# A minibinder against a Weeksellaceae thioredoxin family protein

Target sequence: MSQKFQEIINSERPVLIDFFATWCQPCKIQSSVLNTVKENVGEGARIIKVDVDQYPALAAQYGVRGVPTLAVFKNGELL

Starting minibinder, 74 residues: REEEEAYFPGLNVAIRITITPGVIIINFRYYDEDDDEGRRERRRRGARAMRRFALRIRDPLVRLVLLPFARKNQ

Predicted complex (target, then binder):
């Protein structure tokens, strides 16, 4: 799982990760925001949802202390 | 590492952006509507922080994410 995650974020396109939880009511708002982003970027970026209860170590790795939290990965543009 | 935070009163949410090598983290803290004193203080603080926030956020994906919050909060 973590090896596949690394392959995803190292892709040629920017990747937007939506860290969410099923108990998180405000996370519903994030779905609308992500739809707007997707409409504007099309295939220019990849959008992935990650349930923090299923992948707590991954969430902890990036300092995700609460939901909703978005992470933007830009391979080749990050220092 | 760089961190910026702004409050968007229309949805009663504080948005914190952390810029690190390799990733930009955007955290959303939504507040309850029945906290009038806290909301007034966050609104006052948010106006000044919003100017700094807008000047420092250059990433086009991050700006797209923030756009609905900024428009609704005018």
């Amino acid at each position: 799982m973590s090896q596949k995650f690394q392959e995803i974020i190292n892709s040629e396109r920017p990747v937007l990760i939506d860290f969410f939880a099923t108990w998180c009511q405000p996370c519903k708002i994030q779905s609308s925001v992500l739809n707007t982003v997707k409409e504007n970027v099309g295939e220019g970026a990849r959008i992935i949802k990650v349930d923090v209860d299923q992948y707590p170590a991954l969430a902890a790795q990036y300092g995700v202390r609460g939901v909703p939290t978005l992470a933007v990965f830009k391979n080749g543009e990050l220092l | 590492r760089e961190e910026e935070e702004a409050y968007f009163p229309g949805l009663n949410v504080a948005i914190r952006i952390t810029i690190t090598p390799g990733v930009i983290i955007i955290n959303f803290r939504y507040y309850d509507e029945d906290d009038d004193e806290g909301r007034r203080e966050r609104r006052r603080r948010g106006a000044r922080a919003m100017r700094r926030f807008a000047l420092r956020i250059r990433d086009p994906l991050v700006r797209l994410v923030l756009l609905p919050f900024a428009r609704k909060n005018q």

The target is a thioredoxin family protein from Weeksellaceae, possibly one domain of it. The site combines an exposed strand, T69 to F73, with a neighbouring helical surface running from P26 toward N40. The binder's third strand pairs with the target strand through backbone hydrogen bonds, while its second helix lies across the adjacent, mostly hydrophobic surface.

All structures and binding effects here are computed, and none is measured. Each step is compared with the parent, the best design up to that point.

## Step 1: F28Y

Binder F28, in the third strand, rests against target Q30, P68 and L70, and its backbone hydrogen-bonds to that proline. With tyrosine here, predicted binding is about the same, and the parent stays. Y28 gains a hydrogen bond to target Q30 but leaves L70, while binder Y30 loses its own bond to Q30. One interaction seems to be traded for another.

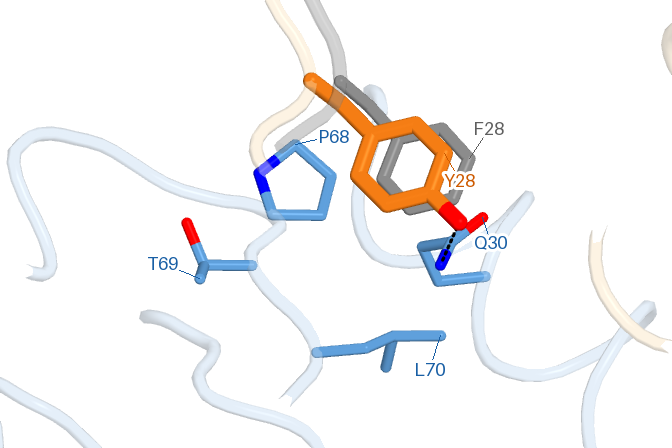
Binder F28Y beside target Q30, P68, T69 and L70, with the old side chain gray, the new one orange and target residues blue. Each close-up shows one of several predicted models, with close polar atoms joined by dashes; the discussion ignores those that don't recur across predictions.

## Step 2: I25K

Binder I25, on the same strand, contacts target A71. Lysine makes no appreciable difference to predicted binding and is not kept. It exchanges that contact for a hydrogen bond to the backbone of target Y62, which may compensate for it.

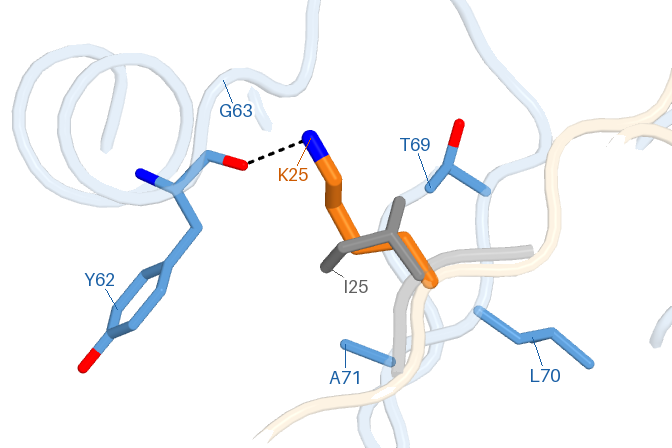
Binder I25K with target Y62, G63, T69, L70 and A71.

## Step 3: F28M and D59E

Binder F28 covers target Q30, P68 and L70, and binder D59, in the loop before the second helix, forms a salt bridge with target K74. The double replacement is predicted to bind much more weakly and is dropped. M28 retains only the Q30 contact, losing even the backbone bond, and E59 finds no lasting partner despite its unchanged charge. Either loss could be responsible.

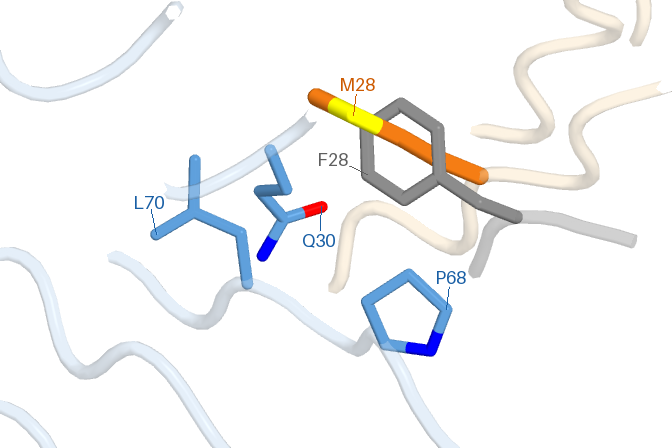
Binder F28M with target Q30, P68 and L70.

## Step 4: L64Q

In the binder's second helix, L64 leans on target N40. Glutamine leaves predicted binding essentially unchanged, so the parent stands. Q64 hydrogen-bonds to N40 and touches target V41, suggesting that this partly polar spot accepts an amide about as readily as a hydrocarbon.

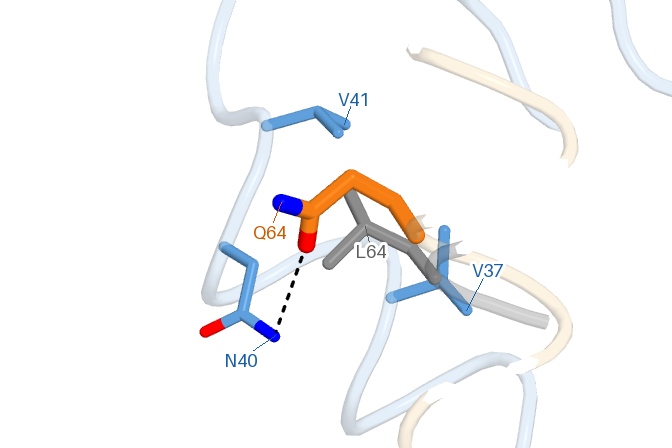
Binder L64Q with target V37, N40 and V41.

## Step 5: P21L and L61Y

Binder P21 lies in a loop without persistent target contact, while L61, early in the second helix, sits against target P14 and A45. Together the replacements are predicted to impair binding severely and are discarded. The variant cannot be placed reliably on the target, so explanations are tentative: tyrosine may be too bulky, or the loop may need proline's rigidity.

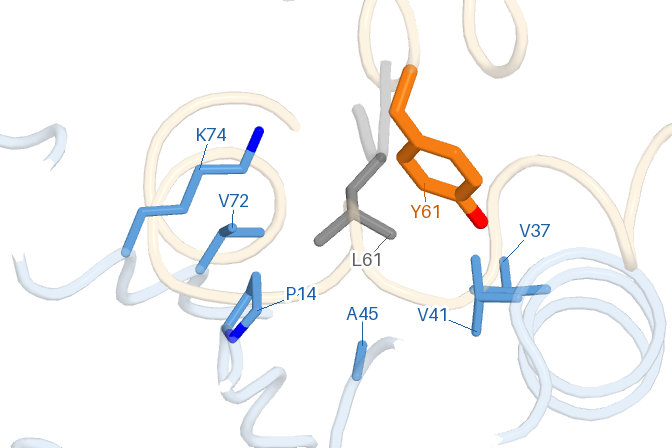
Binder L61Y, overlaid on the parent's pose, with target P14, V37, V41, A45, V72 and K74.

## Step 6: N27T

Binder N27, in the pairing strand, hydrogen-bonds to target T69. The threonine variant is predicted to bind about as well, and the parent is retained. T27 only grazes target P68 and T69, so the hydrogen bond appears dispensable, perhaps offset by threonine's preference for strands.

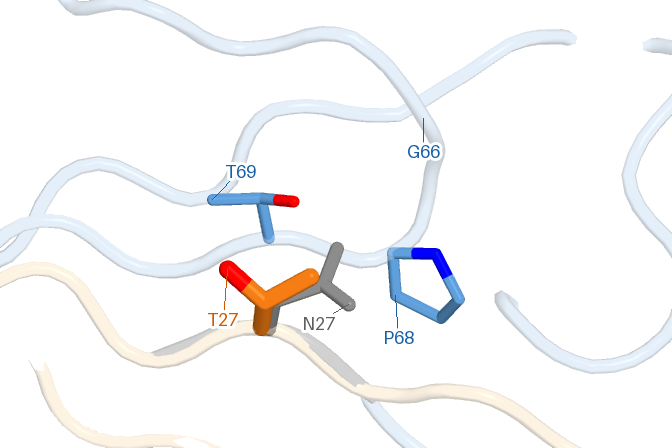
Binder N27T with target G66, P68 and T69.

## Step 7: F28Y and V62S

Binder F28 contacts target Q30, P68 and L70, and binder V62, in the second helix, just brushes target V72. This pair is predicted to bind far more weakly, has no dependable bound arrangement, and is set aside. Since F28Y alone is neutral, suspicion falls on V62S or the combination. Serine may remove hydrophobic support for the helix.

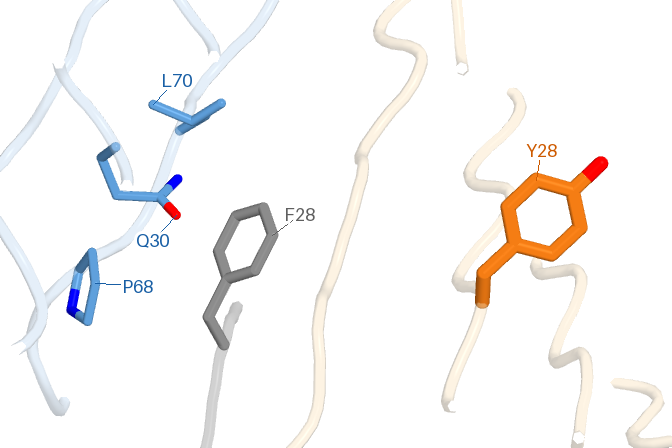
Binder F28Y, overlaid on the parent's pose, with target Q30, P68 and L70.

## Step 8: G22Y and L64V

Binder G22, just before the pairing strand, lightly touches target V72, F73, K74 and L78, while binder L64 meets target N40. The prediction is for much weaker binding, with the binder's position unresolved, and neither replacement is kept. Tyrosine could crowd a turn suited to glycine, and β-branched valine is a poorer helix former than leucine or glutamine. These possibilities cannot be separated.

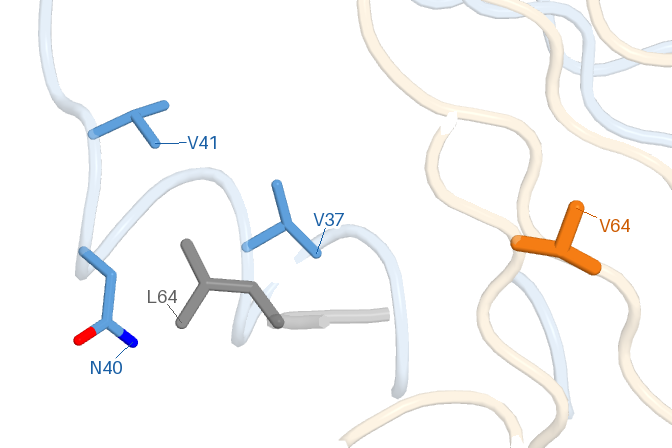
Binder L64V, overlaid on the parent's pose, with target V37, N40 and V41.

## Step 9: I26L and L64V

Binder I26 pairs through its backbone with target L70, and binder L64 rests on target N40. Binding is predicted to be greatly impaired, without a trustworthy pose, and the parent remains. Sharing L64V with the previous step makes valine a suspect, though it is never tested alone. Leucine at position 26 may also favor the strand less than isoleucine does.

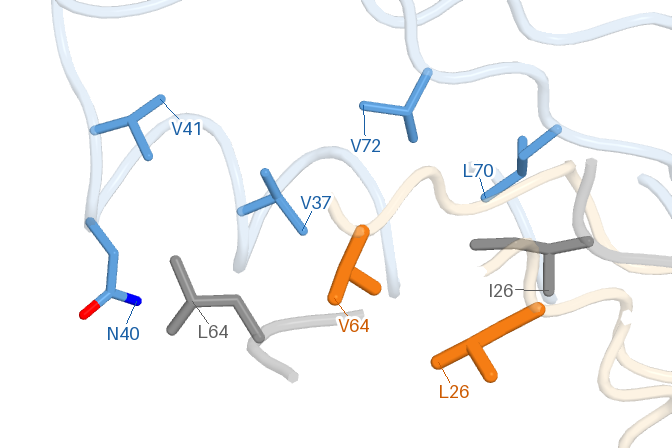
Binder L64V and I26L, overlaid on the parent's pose, with target V37, N40, V41, L70 and V72.

## Step 10: I24M

Binder I24 contributes a backbone hydrogen bond to target V72. With methionine, the design is predicted to bind more tightly and becomes the parent. M24 keeps the bond and reaches target L79, probably because its side chain is longer and more flexible. The helix contacts shift too: binder L61 and L64 gain target V41 and binder P68 gains target V33, while binder L64 and V65 leave target N40 and L70, respectively.

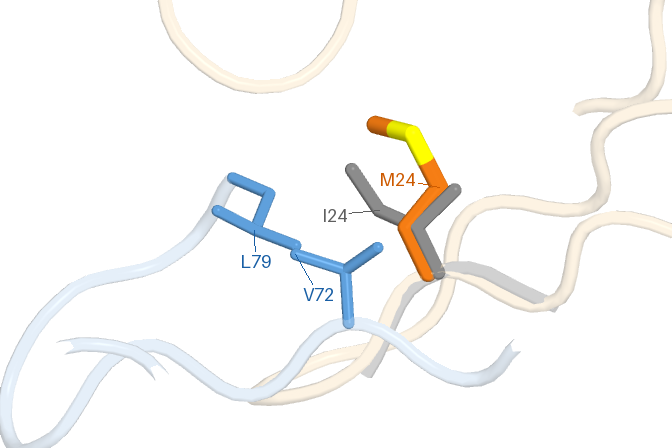
Binder I24M with target V72 and L79.

## Step 11: D59V

Binder D59 makes the salt bridge to target K74. Valine is predicted to impair binding and is not carried forward. It touches target L79, but the charge pair is gone, and binder L61 and L64 lose contact with target V41. This single replacement suggests that aspartate helps anchor the start of the helix.

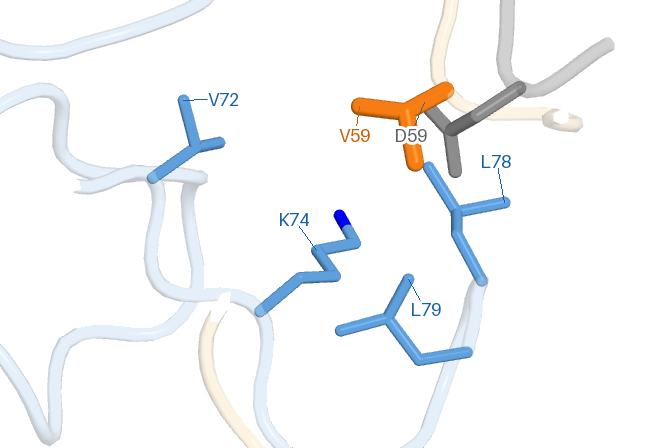
Binder D59V with target V72, K74, L78 and L79.

## Step 12: N27D and F69H

Binder N27 hydrogen-bonds to target T69, and binder F69, late in the second helix, lies against target V33. The variant is predicted to bind more weakly, leaving the parent in place. D27 now only skims target P68 and T69, and H69 only skims target Q30 and V33. Because N27T gave up the same bond harmlessly, the likelier causes are the new charge or the smaller, more polar ring.

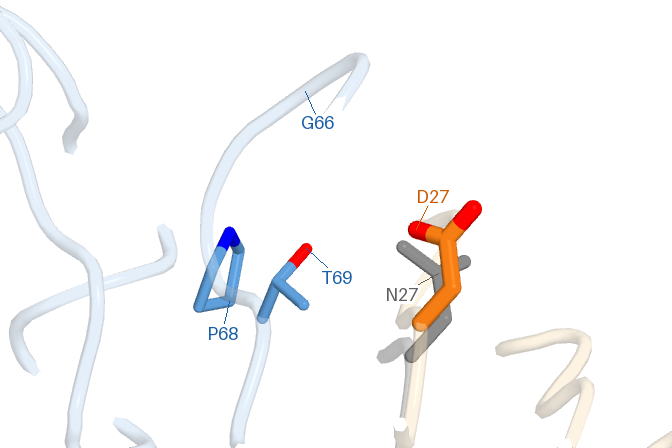
Binder N27D with target G66, P68 and T69.

## Step 13: G22Y and L61N

Binder G22 sits loosely beside target V72, F73, K74 and E77, while binder L61 nestles among target P14, L16, V41 and A45. Predicted binding is far weaker, no convincing complex emerges, and the pair is dropped. Asparagine would put a polar group into a hydrophobic hollow, but G22Y also appears in step 8 and could be responsible.

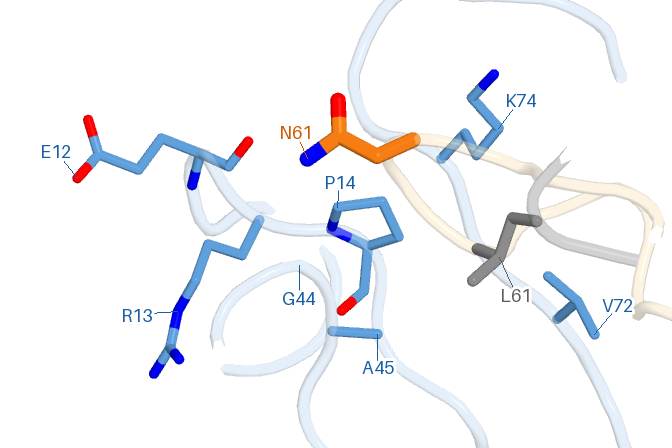
Binder L61N, overlaid on the parent's pose, with target E12, R13, P14, G44, A45, V72 and K74.

## Step 14: I19M and P68N

Binder I19, in the second strand, makes glancing contact with target L79. Binder P68, within the second helix, presses against target V33, T36 and V37. The pair is predicted to improve binding, and both enter the parent.

M19 has no stable target contact, and N68 only lightly meets target V33, T36, V37 and N40. Elsewhere, binder V62 and L64 engage target V72 and V37, and binder N27 bonds to the backbone of target G66, although binder Y30 and L61 lose some contacts. Replacing proline restores a backbone NH and may let the helix seat better, but neither replacement is isolated.

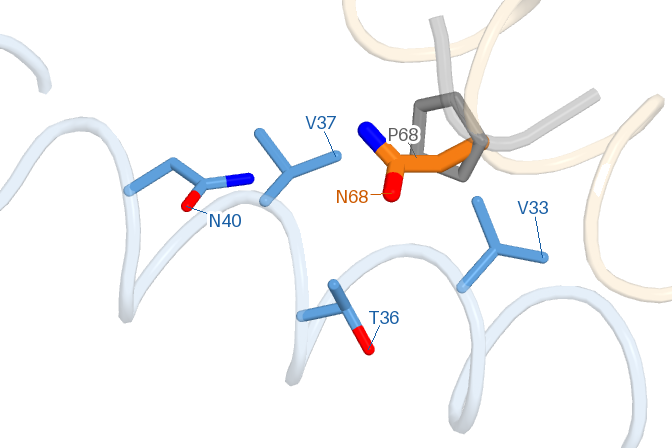
Binder P68N with target V33, T36, V37 and N40.

## Step 15: M19R and K72Q

Binder M19 has no regular target partner. Binder K72, near the helix end, hydrogen-bonds to target S32 and T36 and contacts S32 and V33. Tighter binding is predicted, and this variant takes over as parent. R19 remains off the interface, Q72 keeps both bonds and the V33 contact, and binder Y30 regains target I29. Such small contact changes do not clearly explain the gain.

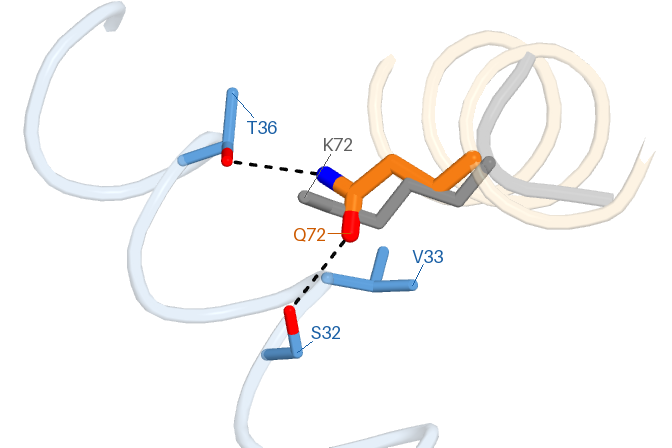
Binder K72Q with target S32, V33 and T36.

## Step 16: L64Y

Binder L64 now rests against target V37. Tyrosine is predicted to be roughly neutral for binding and is not adopted. Y64 spreads over target V37, N40 and V41 and hydrogen-bonds to N40. However, binder Q72 loses its bonds to target S32 and T36, and binder Y30 leaves target I29, so the gains and losses may cancel.

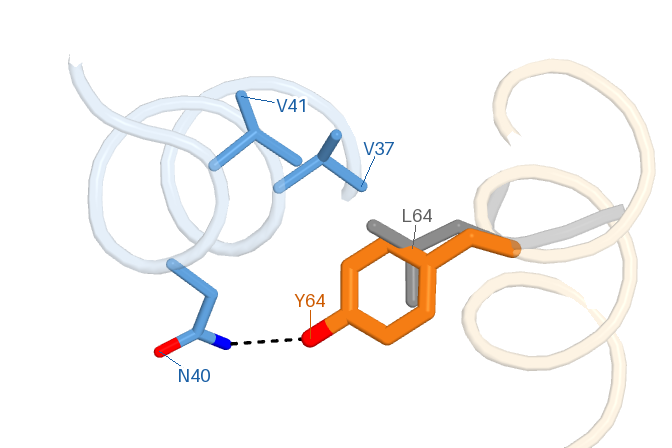
Binder L64Y with target V37, N40 and V41.

## Step 17: P60R

Binder P60 begins the second helix and has only slight contact with target K74. The arginine variant is predicted to bind much more weakly and is not kept. With no reliable pose, the cause is uncertain. Proline may organize the helix start and position binder D59, whereas arginine brings a positive charge near the target's lysine.

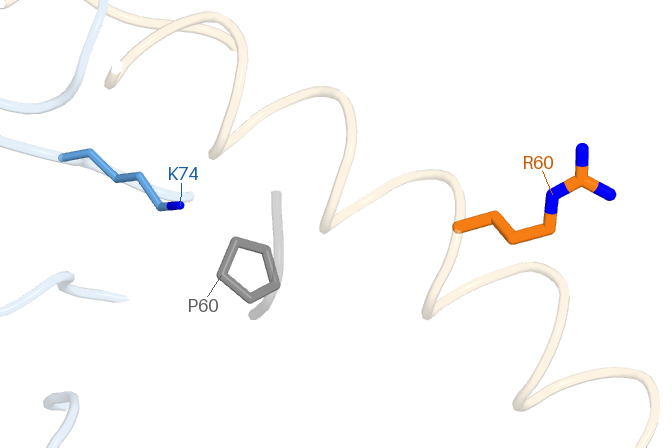
Binder P60R, overlaid on the parent's pose, with target K74.

## The final design

The best design overall comes from step 15 and differs from the start by I19R, I24M, P68N and K72Q. It is predicted to bind far more tightly than the starting design, and its interface is modelled with confidence.

Final sequence: REEEEAYFPGLNVAIRITRTPGVMIINFRYYDEDDDEGRRERRRRGARAMRRFALRIRDPLVRLVLLNFARQNQ

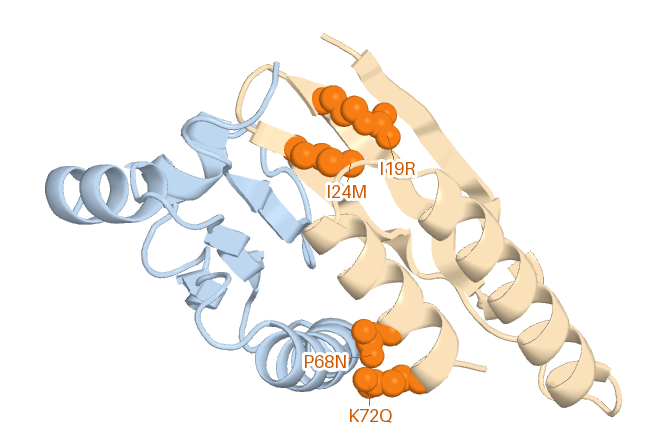
The whole final complex, with the target pale blue, the binder pale orange and side chains differing from the start as orange spheres.

## What this target wants from a binder

The predictions favor an intact strand pairing, in which binder G22, M24, I26 and F28 make backbone hydrogen bonds to target K74, V72, L70 and P68. Methionine is preferred to isoleucine at position 24, although its L79 contact is not evident in the final model. Phenylalanine or tyrosine suits position 28, and binder Y30 covers target P26, I29 and Q30. Positions 25 and 27 tolerate lysine and threonine, respectively.

Along the helix, the favored design sets hydrophobic L61, V62, V65 and F69 against target residues that include L16, V72, V37 and V33. Position 64 accepts leucine, glutamine or tyrosine. The ends are polar, with binder D59 pairing with target K74 and binder Q72 bonding to target S32 and T36. Asparagine in place of proline at binder position 68 and arginine at 19 belong to favorable pairs, without individual proof.

The clearest changes to avoid are D59V, which removes the salt bridge, and P60R, which alters the helix start. The predictions also argue against tyrosine at 22, valine at 64, methionine at 28, tyrosine at 61 and more polar residues at 61, 62 or 69, though that evidence comes only from paired replacements.